# Swapping side chains on a minibinder against CcgAII

The target was the CcgAII protein from Enterobacterales, possibly a single domain of it: MCEYHDYEIINKYRNIFSELSKTEQSRCGCVYEMYQRNLSTAIDGYLSELTQEDKRKVIQLARAEFDYISPEEITEAIRQNQEDGYCSHGLDPNCCPLGCGDI

The starting design was a 79-residue minibinder: PPFLSKKMINILLQLFIRLAKRIKDEELLKQTKELYKRFKKNGGKMSKKDEKEFIKILEQLAEHYPMLAKFVIEMMKQQ

In silico complex, binder last:
């Protein structure tokens, strides 16, 4: 029972997250960190519907296959980028495609 | 045909530095910073040895971030 349910849940969300990843990759161009953050945020929307046990399993999938980072990890990444002189998207302000600058 | 444009290599090497910091891999961080310094010093050109090193760094990061590898491969196809 538990193992079969686990495989069904994982396969369902692997398919969902695969479609989300295609969408976010097409939107983000050359900005990996924007892609990673947007995909992780979209994944969070699906996690809110799950029981605590299922959520834990789906998070494990998201981390292993979809580069998932938590909201806390996103906040820390933005803080680190600011400390290092990058824009909030993780780029040199002169190279940011969102208008932070161009060299 | 070029490996990747100078602009893309610059963006990716800066990203690799940040990701190496986040996974706390000090050897990878040092290696990536040294490659970036050479890239900047050489006017944005990479030797064949540098290109192999770039790919090796990506492979090591992809152990933690599998989608990063797919992301970079897609950029290479579009160059």
């Amino acid at each position: 029972m538990c193992e079969y349910h686990d495989y069904e849940i994982i396969n369902k969300y692997r398919n969902i997250f695969s479609e989300l990843s295609k969408t976010e990759q097409s939107r983000c161009g050359c900005v990996y960190e924007m892609y990673q953050r947007n995909l992780s945020t979209a994944i969070d929307g699906y996690l809110s519907e799950l029981t605590q046990e299922d959520k834990r399993k789906v998070i494990q999938l998201a981390r292993a296959e979809f580069d998932y980072i938590s909201p806390e990890e996103i906040t820390e990444a933005i803080r680190q980028n600011q400390e290092d002189g990058y824009c909030s998207h993780g780029l040199d302000p002169n190279c940011c495609p969102l208008g932070c600058g161009d060299i | 045909p070029p490996f990747l444009s100078k602009k893309m290599i610059n963006i990716l090497l800066q990203l690799f530095i940040r990701l190496a910091k986040r996974i706390k891999d000090e050897e990878l961080l040092k290696q990536t910073k040294e490659l970036y310094k050479r890239f900047k010093k050489n006017g944005g050109k990479m030797s064949k040895k540098d290109e192999k090193e770039f790919i090796k760094i990506l492979e090591q990061l992809a152990e933690h971030y599998p989608m990063l590898a797919k992301f970079v491969i897609e950029m290479m196809k579009q160059q």

All structures and binding outcomes here came from computational prediction, and none was measured in an experiment.

The binder met the site with two helices. On helix 1, Arg18, Lys21 and Arg22 faced an acidic region around target Glu33 and Asp84. On helix 4, Phe71 lay against target Gln25, Cys30, Val31, Tyr32 and Tyr35, while the backbones of Met67 and Leu68 hydrogen-bonded to target Asp67.

Each round applied several swaps at once to the running best. Residues below belong to the binder unless labelled as the target's.

## Round 1: L19F/R22H/K70I

Arg22 formed a salt bridge with target Glu33 and a hydrogen bond with target Asn81. Leu19 grazed target Tyr32, and Lys70 grazed target Gln25. Per the model, these swaps probably impaired recognition severely, and the starting design stayed.

No reliable pose emerged. Histidine is shorter than arginine and mostly neutral, so it may have failed to replace those polar contacts.

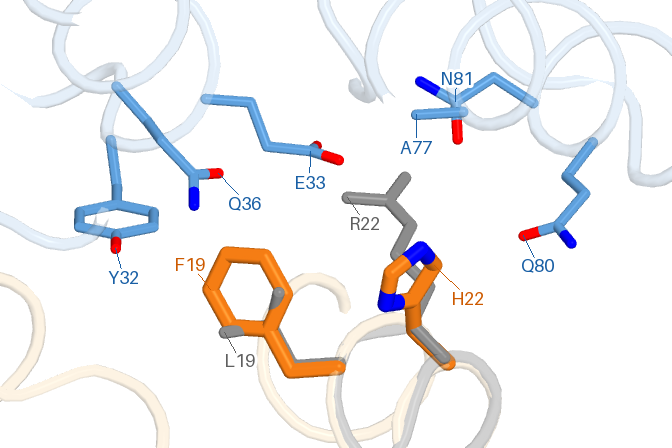
R22H and L19F overlaid on the earlier pose, with old side chains gray, new ones orange, and target residues including Tyr32, Glu33 and Asn81 blue. Each close-up shows one of several predicted models, with close polar atoms joined by dashes; some don't hold up in repeat predictions, and the text doesn't count them.

## Round 2: R18E/R22K/K70D

Both arginines paired with target Glu33, Arg18 also rested on target Tyr86 and Gly90, and Lys70 was peripheral. According to the prediction, this variant bound far worse than the running best.

It could not be placed with confidence and was dropped. Putting a carboxylate at position 18 plausibly turned attraction to the acidic patch into repulsion.

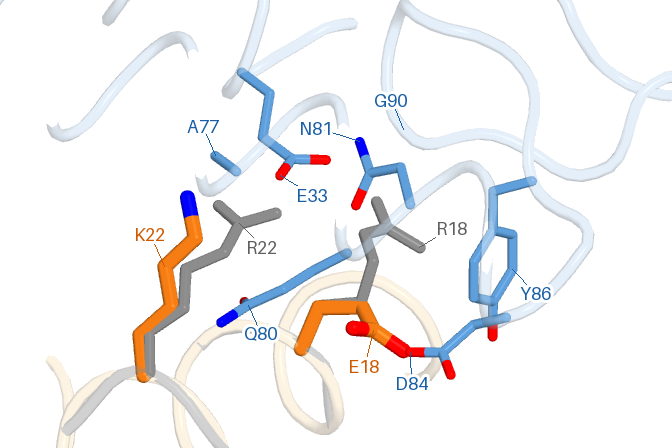
R18E and R22K overlaid on the earlier pose near target Glu33, Asp84 and Tyr86.

## Round 3: N10E/I11V/E26K

Ile11 brushed target Cys30 and Leu91, while Asn10 and Glu26 had no lasting contacts. The resulting design was predicted to be a tighter binder than the running best, and all three swaps were kept.

Val11 settled against target Leu91, suggesting that the smaller branched side chain fitted better. Glu10 and Lys26 made no consistent contacts that would explain any contribution from them.

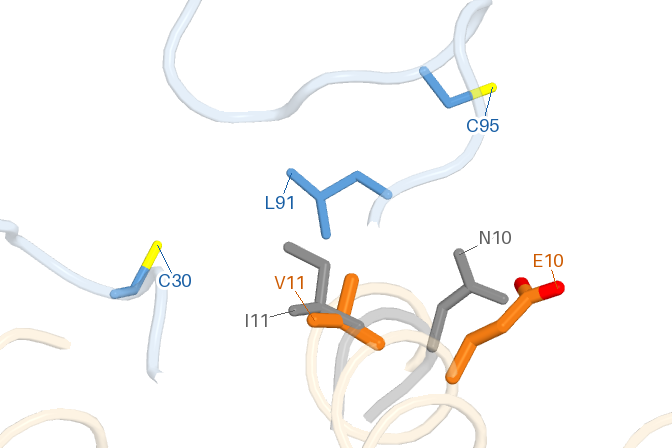
I11V and N10E with target Cys30, Leu91 and Cys95.

## Round 4: Q14R/R18P

Gln14 and Arg18 both leaned on target Tyr86, and Arg18 paired with target Glu33. Versus the running best, modelled binding was far worse, so neither swap was kept.

Arg14 still reached target Tyr86, but Pro18 lost the arginine's contacts. Proline also lacks a backbone NH and may have disturbed helix 1.

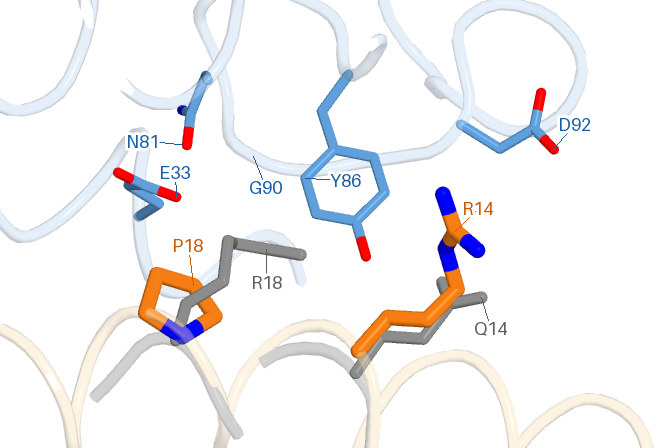
R18P and Q14R with target Glu33, Tyr86 and Gly90.

## Round 5: L68I/F71M/M75Y

Leu68 touched target Tyr32 and Asp67, Phe71 covered the patch from target Gln25 to Tyr35, and Met75 lay on target Cys30. With these swaps applied, binding was expected to go down, and they were discarded.

Tyr75 added a hydrogen bond to the backbone of target Cys30. However, Ile68 lost the backbone bond to target Asp67, and neither Met71 nor Glu74 held on to target Gln25. Those losses probably outweighed the gain.

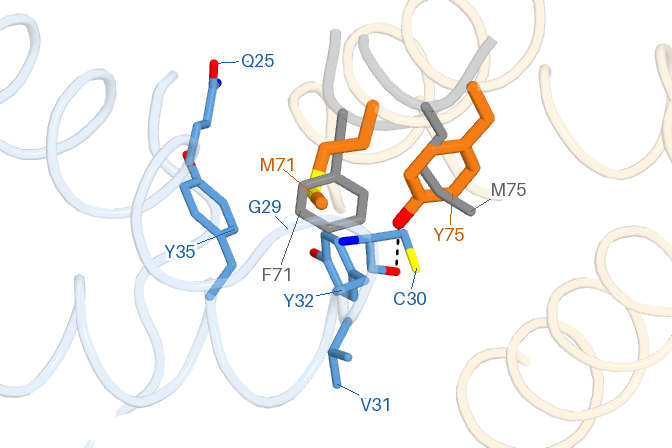
F71M and M75Y with target Gln25, Cys30, Tyr32 and Tyr35.

## Round 6: L15R/P66K

Leu15 sat against target Tyr32 and Glu33, and Pro66, at the start of helix 4, against target Glu65. The model indicated that recognition was probably badly impaired, leaving the running best unchanged.

There was no dependable complex to inspect. Arginine may have been too long for position 15 despite the nearby acid, though removing the proline could also have mattered.

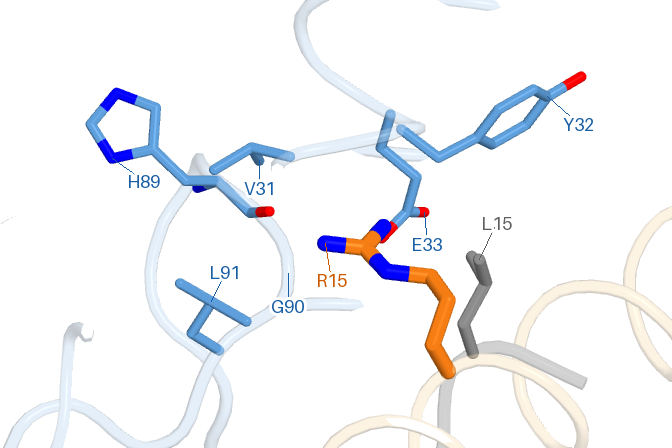
L15R overlaid on the earlier pose near target Tyr32, Glu33 and Leu91.

## Round 7: L15T/K21H/M76I

Leu15 contacted target Tyr32 and Glu33, Lys21 formed a salt bridge with target Asp84, and Met76 had no regular partner. This variant was predicted to bind better than the running best and replaced it.

Thr15 kept target Tyr32, while His21 only skimmed target Gln80 and Asp84. Val11 gained target Pro97, and Gln14 reached target Leu91 and the backbone of Asp92. Arg18 moved its salt bridge from target Glu33 to Asp84. A smaller residue at 15 may have let the helix reseat, and losing Lys21 may have freed that aspartate.

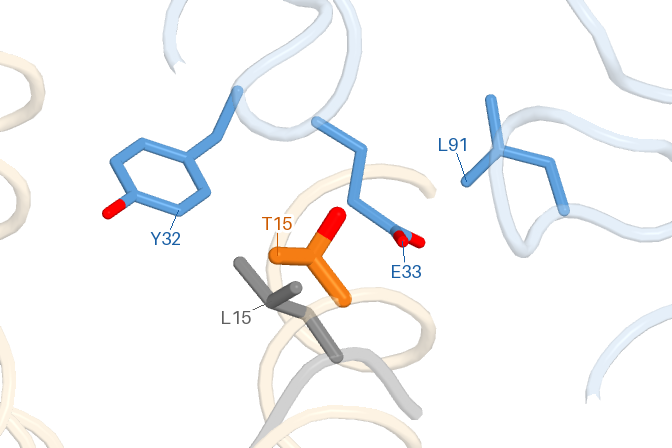
L15T with target Tyr32, Glu33 and Leu91.

## Round 8: M8W/Q14M/R18M

Met8 grazed target Cys30, Gln14 hydrogen-bonded to the backbone of target Asp92, and Arg18 made polar contacts with target Gln80, Asn81 and Asp84. The result was computed to be a looser binder than the running best and was set aside.

Trp8 lay on target Cys30 and Pro97, Met14 on target Leu91, Asp92 and Cys95, and Met18 on target Glu33 and Gly90. Nonpolar packing apparently did not repay the lost hydrogen bonds and salt bridge.

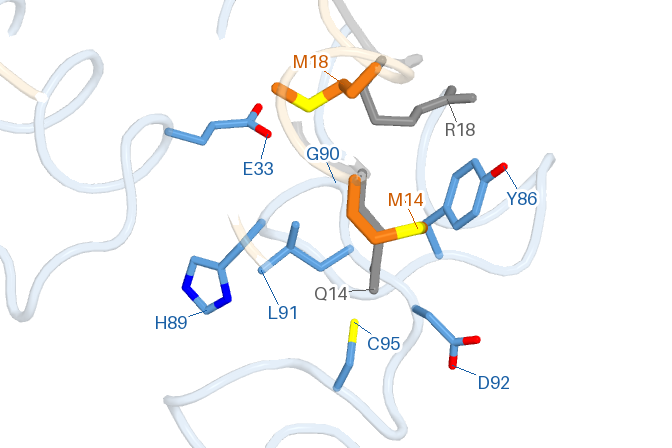
R18M and Q14M with target Glu33, Gly90, Leu91 and Asp92.

## Round 9: Y65R/M67N/K70R

Tyr65, in the loop before helix 4, rested on target Asp67. Met67 nestled among target Tyr35, Glu65, Phe66 and Asp67, and Lys70 had no stable contact. Against the running best, predicted binding was far worse, and the swaps were dropped.

Arg65 stayed on target Asp67 without forming a salt bridge, and Arg70 made only glancing contacts. Asn67 hydrogen-bonded to target Tyr35 but lost target Glu65. A short amide may suit this aromatic surface less well than methionine.

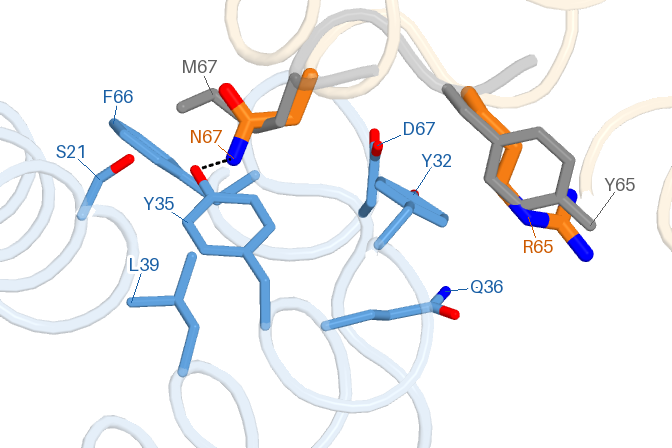
M67N and Y65R with target Tyr35, Phe66 and Asp67.

## Round 10: K7V/I17F/F71W

Lys7 had no persistent partner, Ile17 brushed target Tyr86, and Phe71 lay beside target Tyr32 and Tyr35. With these swaps, binding was expected to fall sharply, so the running best stood.

Val7 and Phe17 gained nothing. Trp71 lost target Tyr35, and Arg18 lost its packing against target Asp84. The larger ring may have fitted poorly, but these modest changes do not fully explain the drop.

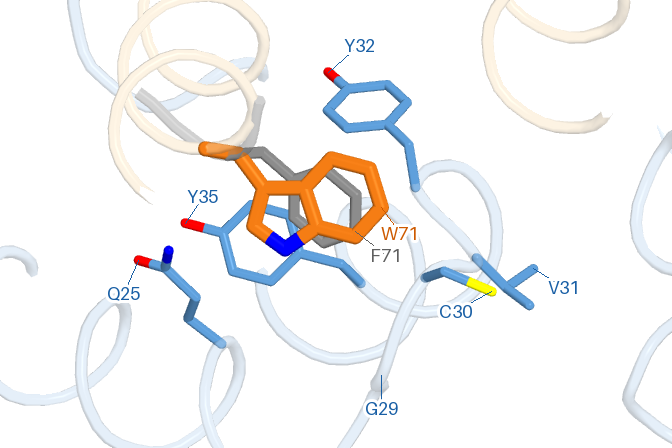
F71W with target Gln25, Cys30, Tyr32 and Tyr35.

## Round 11: R18Q/Y65F/P66K

Arg18 engaged target Gln80, Asn81 and Asp84, Tyr65 touched target Asp67, and Pro66 skimmed the surface nearby. Per the model, the combination probably damaged recognition greatly, and it was rejected.

The binding geometry was uncertain. Glutamine can hydrogen-bond but lacks arginine's charge and reach, a plausible cause that could not be separated from the other swaps.

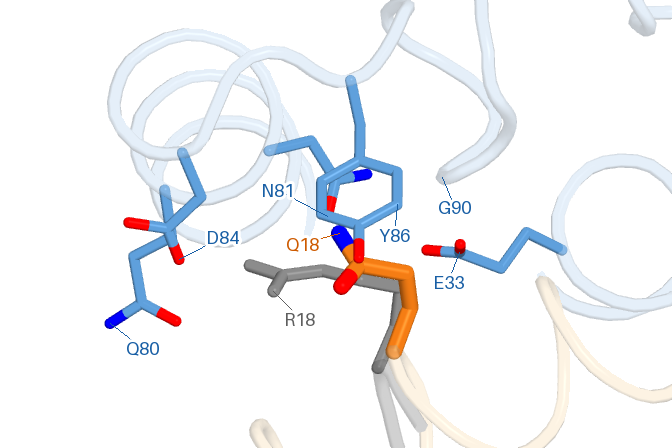
R18Q overlaid on the earlier pose near target Gln80, Asn81 and Asp84.

## Round 12: R18V/R22Q/Y65W

Arg18 paired with target Asp84 and Arg22 with target Glu33, while Tyr65 lay on target Asp67. According to the prediction, this variant bound far worse than the running best, which stayed.

Trp65 extended to target Ile69, but Val18 and Gln22 merely grazed target Glu33. Losing both salt bridges was the likeliest cost.

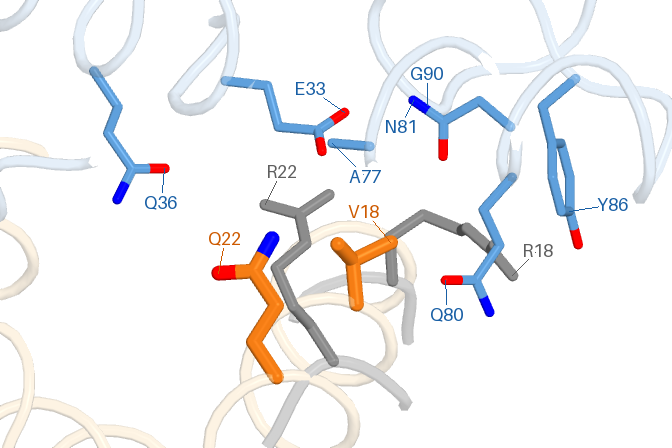
R18V and R22Q with target Glu33, Asn81 and Tyr86.

## Round 13: R18H/R22K/F71N

The arginines held target Asp84 and Glu33, and Phe71 covered the patch around target Tyr32. The resulting design was modelled as a much looser binder and was not kept.

No trustworthy pose was found. The swaps probably weakened the charged contacts of helix 1 and the nonpolar contacts of helix 4 together.

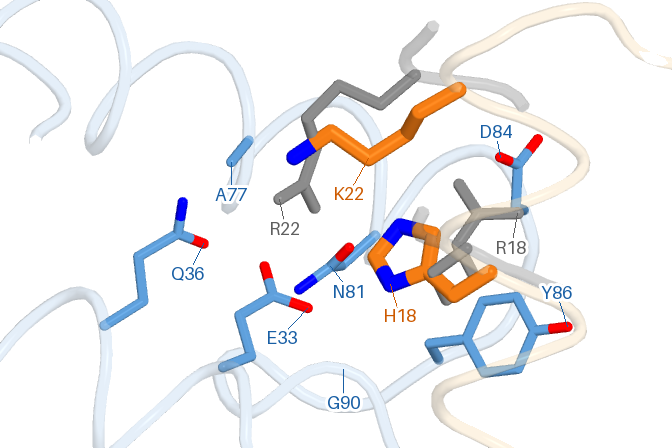
R18H and R22K with target Glu33, Asn81 and Asp84.

## Round 14: R22F/L68N/K70Q

Arg22 paired with target Glu33, Leu68 contacted target Tyr32 and Asp67, and Lys70 had no firm partner. Versus the running best, computed binding was far worse, and the variant was discarded.

Its placement was unresolved. Phenylalanine cannot form a salt bridge, and asparagine offers target Tyr32 little nonpolar surface, so either could have hurt.

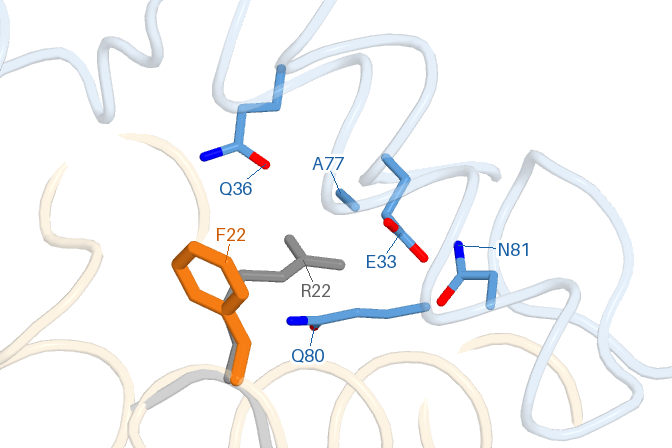
R22F overlaid on the earlier pose near target Glu33, Ala77 and Asn81.

## Round 15: L12H/L19Q

On helix 1, Leu12 made no lasting contact and Leu19 rested on target Tyr32. With both swaps applied, binding was predicted to go up, and the variant became the running best.

His12 reached target Cys30. Gln19 kept target Tyr32 and added a hydrogen bond to target Glu33, so an amide seemed to suit this border between aromatic and acidic surfaces. Lys7 also gained target Pro97, Glu10 gained target Cys95, and Arg22 bonded to the backbone of target Ala77.

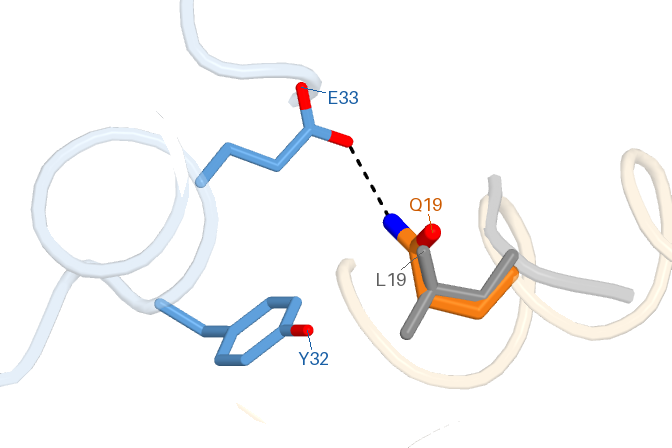
L19Q with target Tyr32 and Glu33.

## Round 16: T15L/Y65K

Thr15 touched target Tyr32, and Tyr65 touched target Asp67. Per the model, this pair probably impaired recognition severely, and it was not carried forward.

Lys65 stayed on target Asp67. Leu15 and Arg18 regained target Glu33, but Lys7, Glu10 and Val11 lost target Pro97, Cys95 and Cys30, respectively. Leucine may have levered the start of helix 1 away, although losing the ring at 65 could also have contributed.

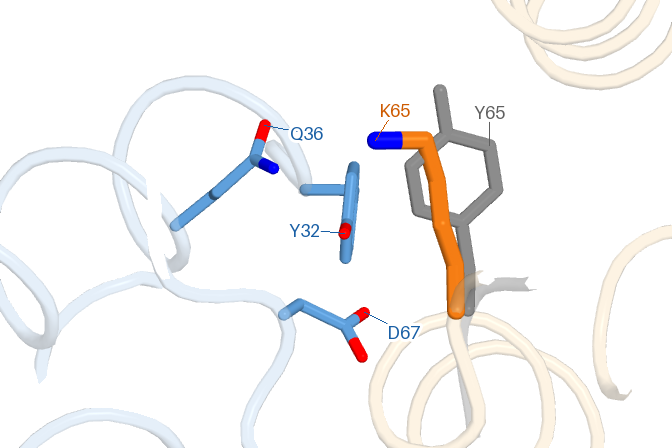
Y65K with target Tyr32, Gln36 and Asp67.

## Round 17: Q14S/R18L/M75I

Gln14 contacted target Leu91 and Asp92, Arg18 bonded to target Asn81 and Asp84, and Met75 lay on target Cys30. The prediction had this variant binding far worse than the running best, so it was dropped.

No convincing arrangement emerged. Serine was perhaps too short to reach the target backbone, and leucine could not supply arginine's polar bonds.

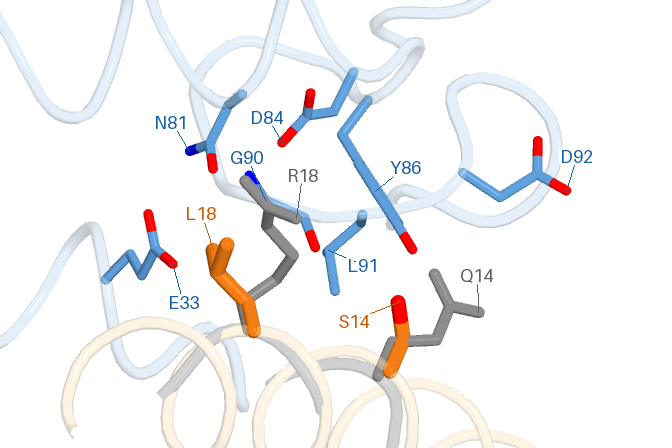
R18L and Q14S overlaid on the earlier pose near target Asn81, Asp84 and Asp92.

## Round 18: R18Y/R22Y/F71L

Arg18 and Arg22 paired with target Asp84 and Glu33, respectively, and shared target Asn81. Phe71 occupied the patch around target Tyr32. The result was a far looser binder in the prediction and was rejected.

The binder adopted a different pose. Tyr18 took over much of Phe71's patch, bonding to the backbone of target Gly29 and Val31. Tyr22 bonded to target Gln25, and Leu71 had no consistent contact. The replaced residues had probably helped set the original orientation.

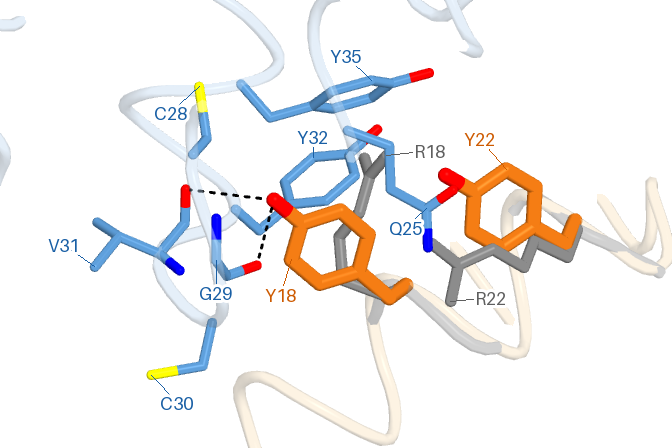
R18Y and R22Y near target Gln25, Gly29, Val31 and Tyr32, with the old binder overlaid on the new pose.

## The final design and what the target wants

The overall best came from round 15 and combined N10E/I11V/E26K, L15T/K21H/M76I and L12H/L19Q. It was predicted to bind far better than the start, with a confidently modelled interface.

Final sequence: PPFLSKKMIEVHLQTFIRQAHRIKDKELLKQTKELYKRFKKNGGKMSKKDEKEFIKILEQLAEHYPMLAKFVIEMIKQQ

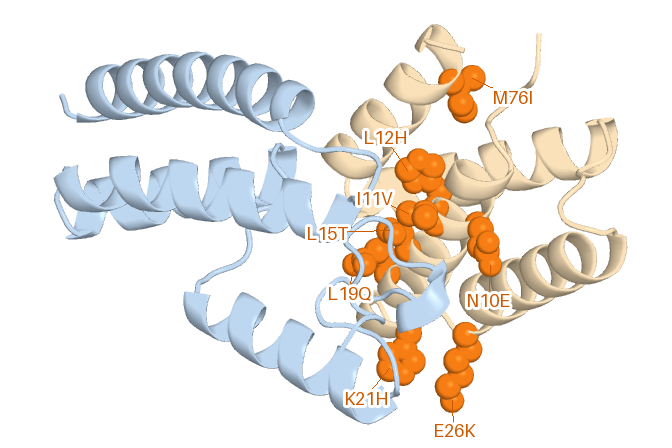
The final complex, with the target pale blue, the binder pale orange, and side chains that differ from the start as orange spheres.

No swap was tested alone, so the preferences at each position are inferences. On helix 1, the predictions favored arginines at 18 and 22, reaching target Asp84, Glu33 and Asn81. Every variant that replaced either fared worse. Around them, they favored compact Val11 and Thr15, His12 against target Cys30, and glutamines at 14 and 19 that could both pack and hydrogen-bond.

In and near helix 4, they favored Phe71 on the patch around target Tyr32 and Tyr35, flanked by nonpolar Met67, Leu68 and Met75. Tyr65 and the backbone at 67 and 68 engaged target Asp67.

The predictions argued against acidic or uncharged residues at 18, bulky ones at 15, short polar ones at 67 or 68, and replacing Tyr65 or Phe71. Overall, they favored keeping the charged and aromatic anchors while refining the fit of helix 1 around them.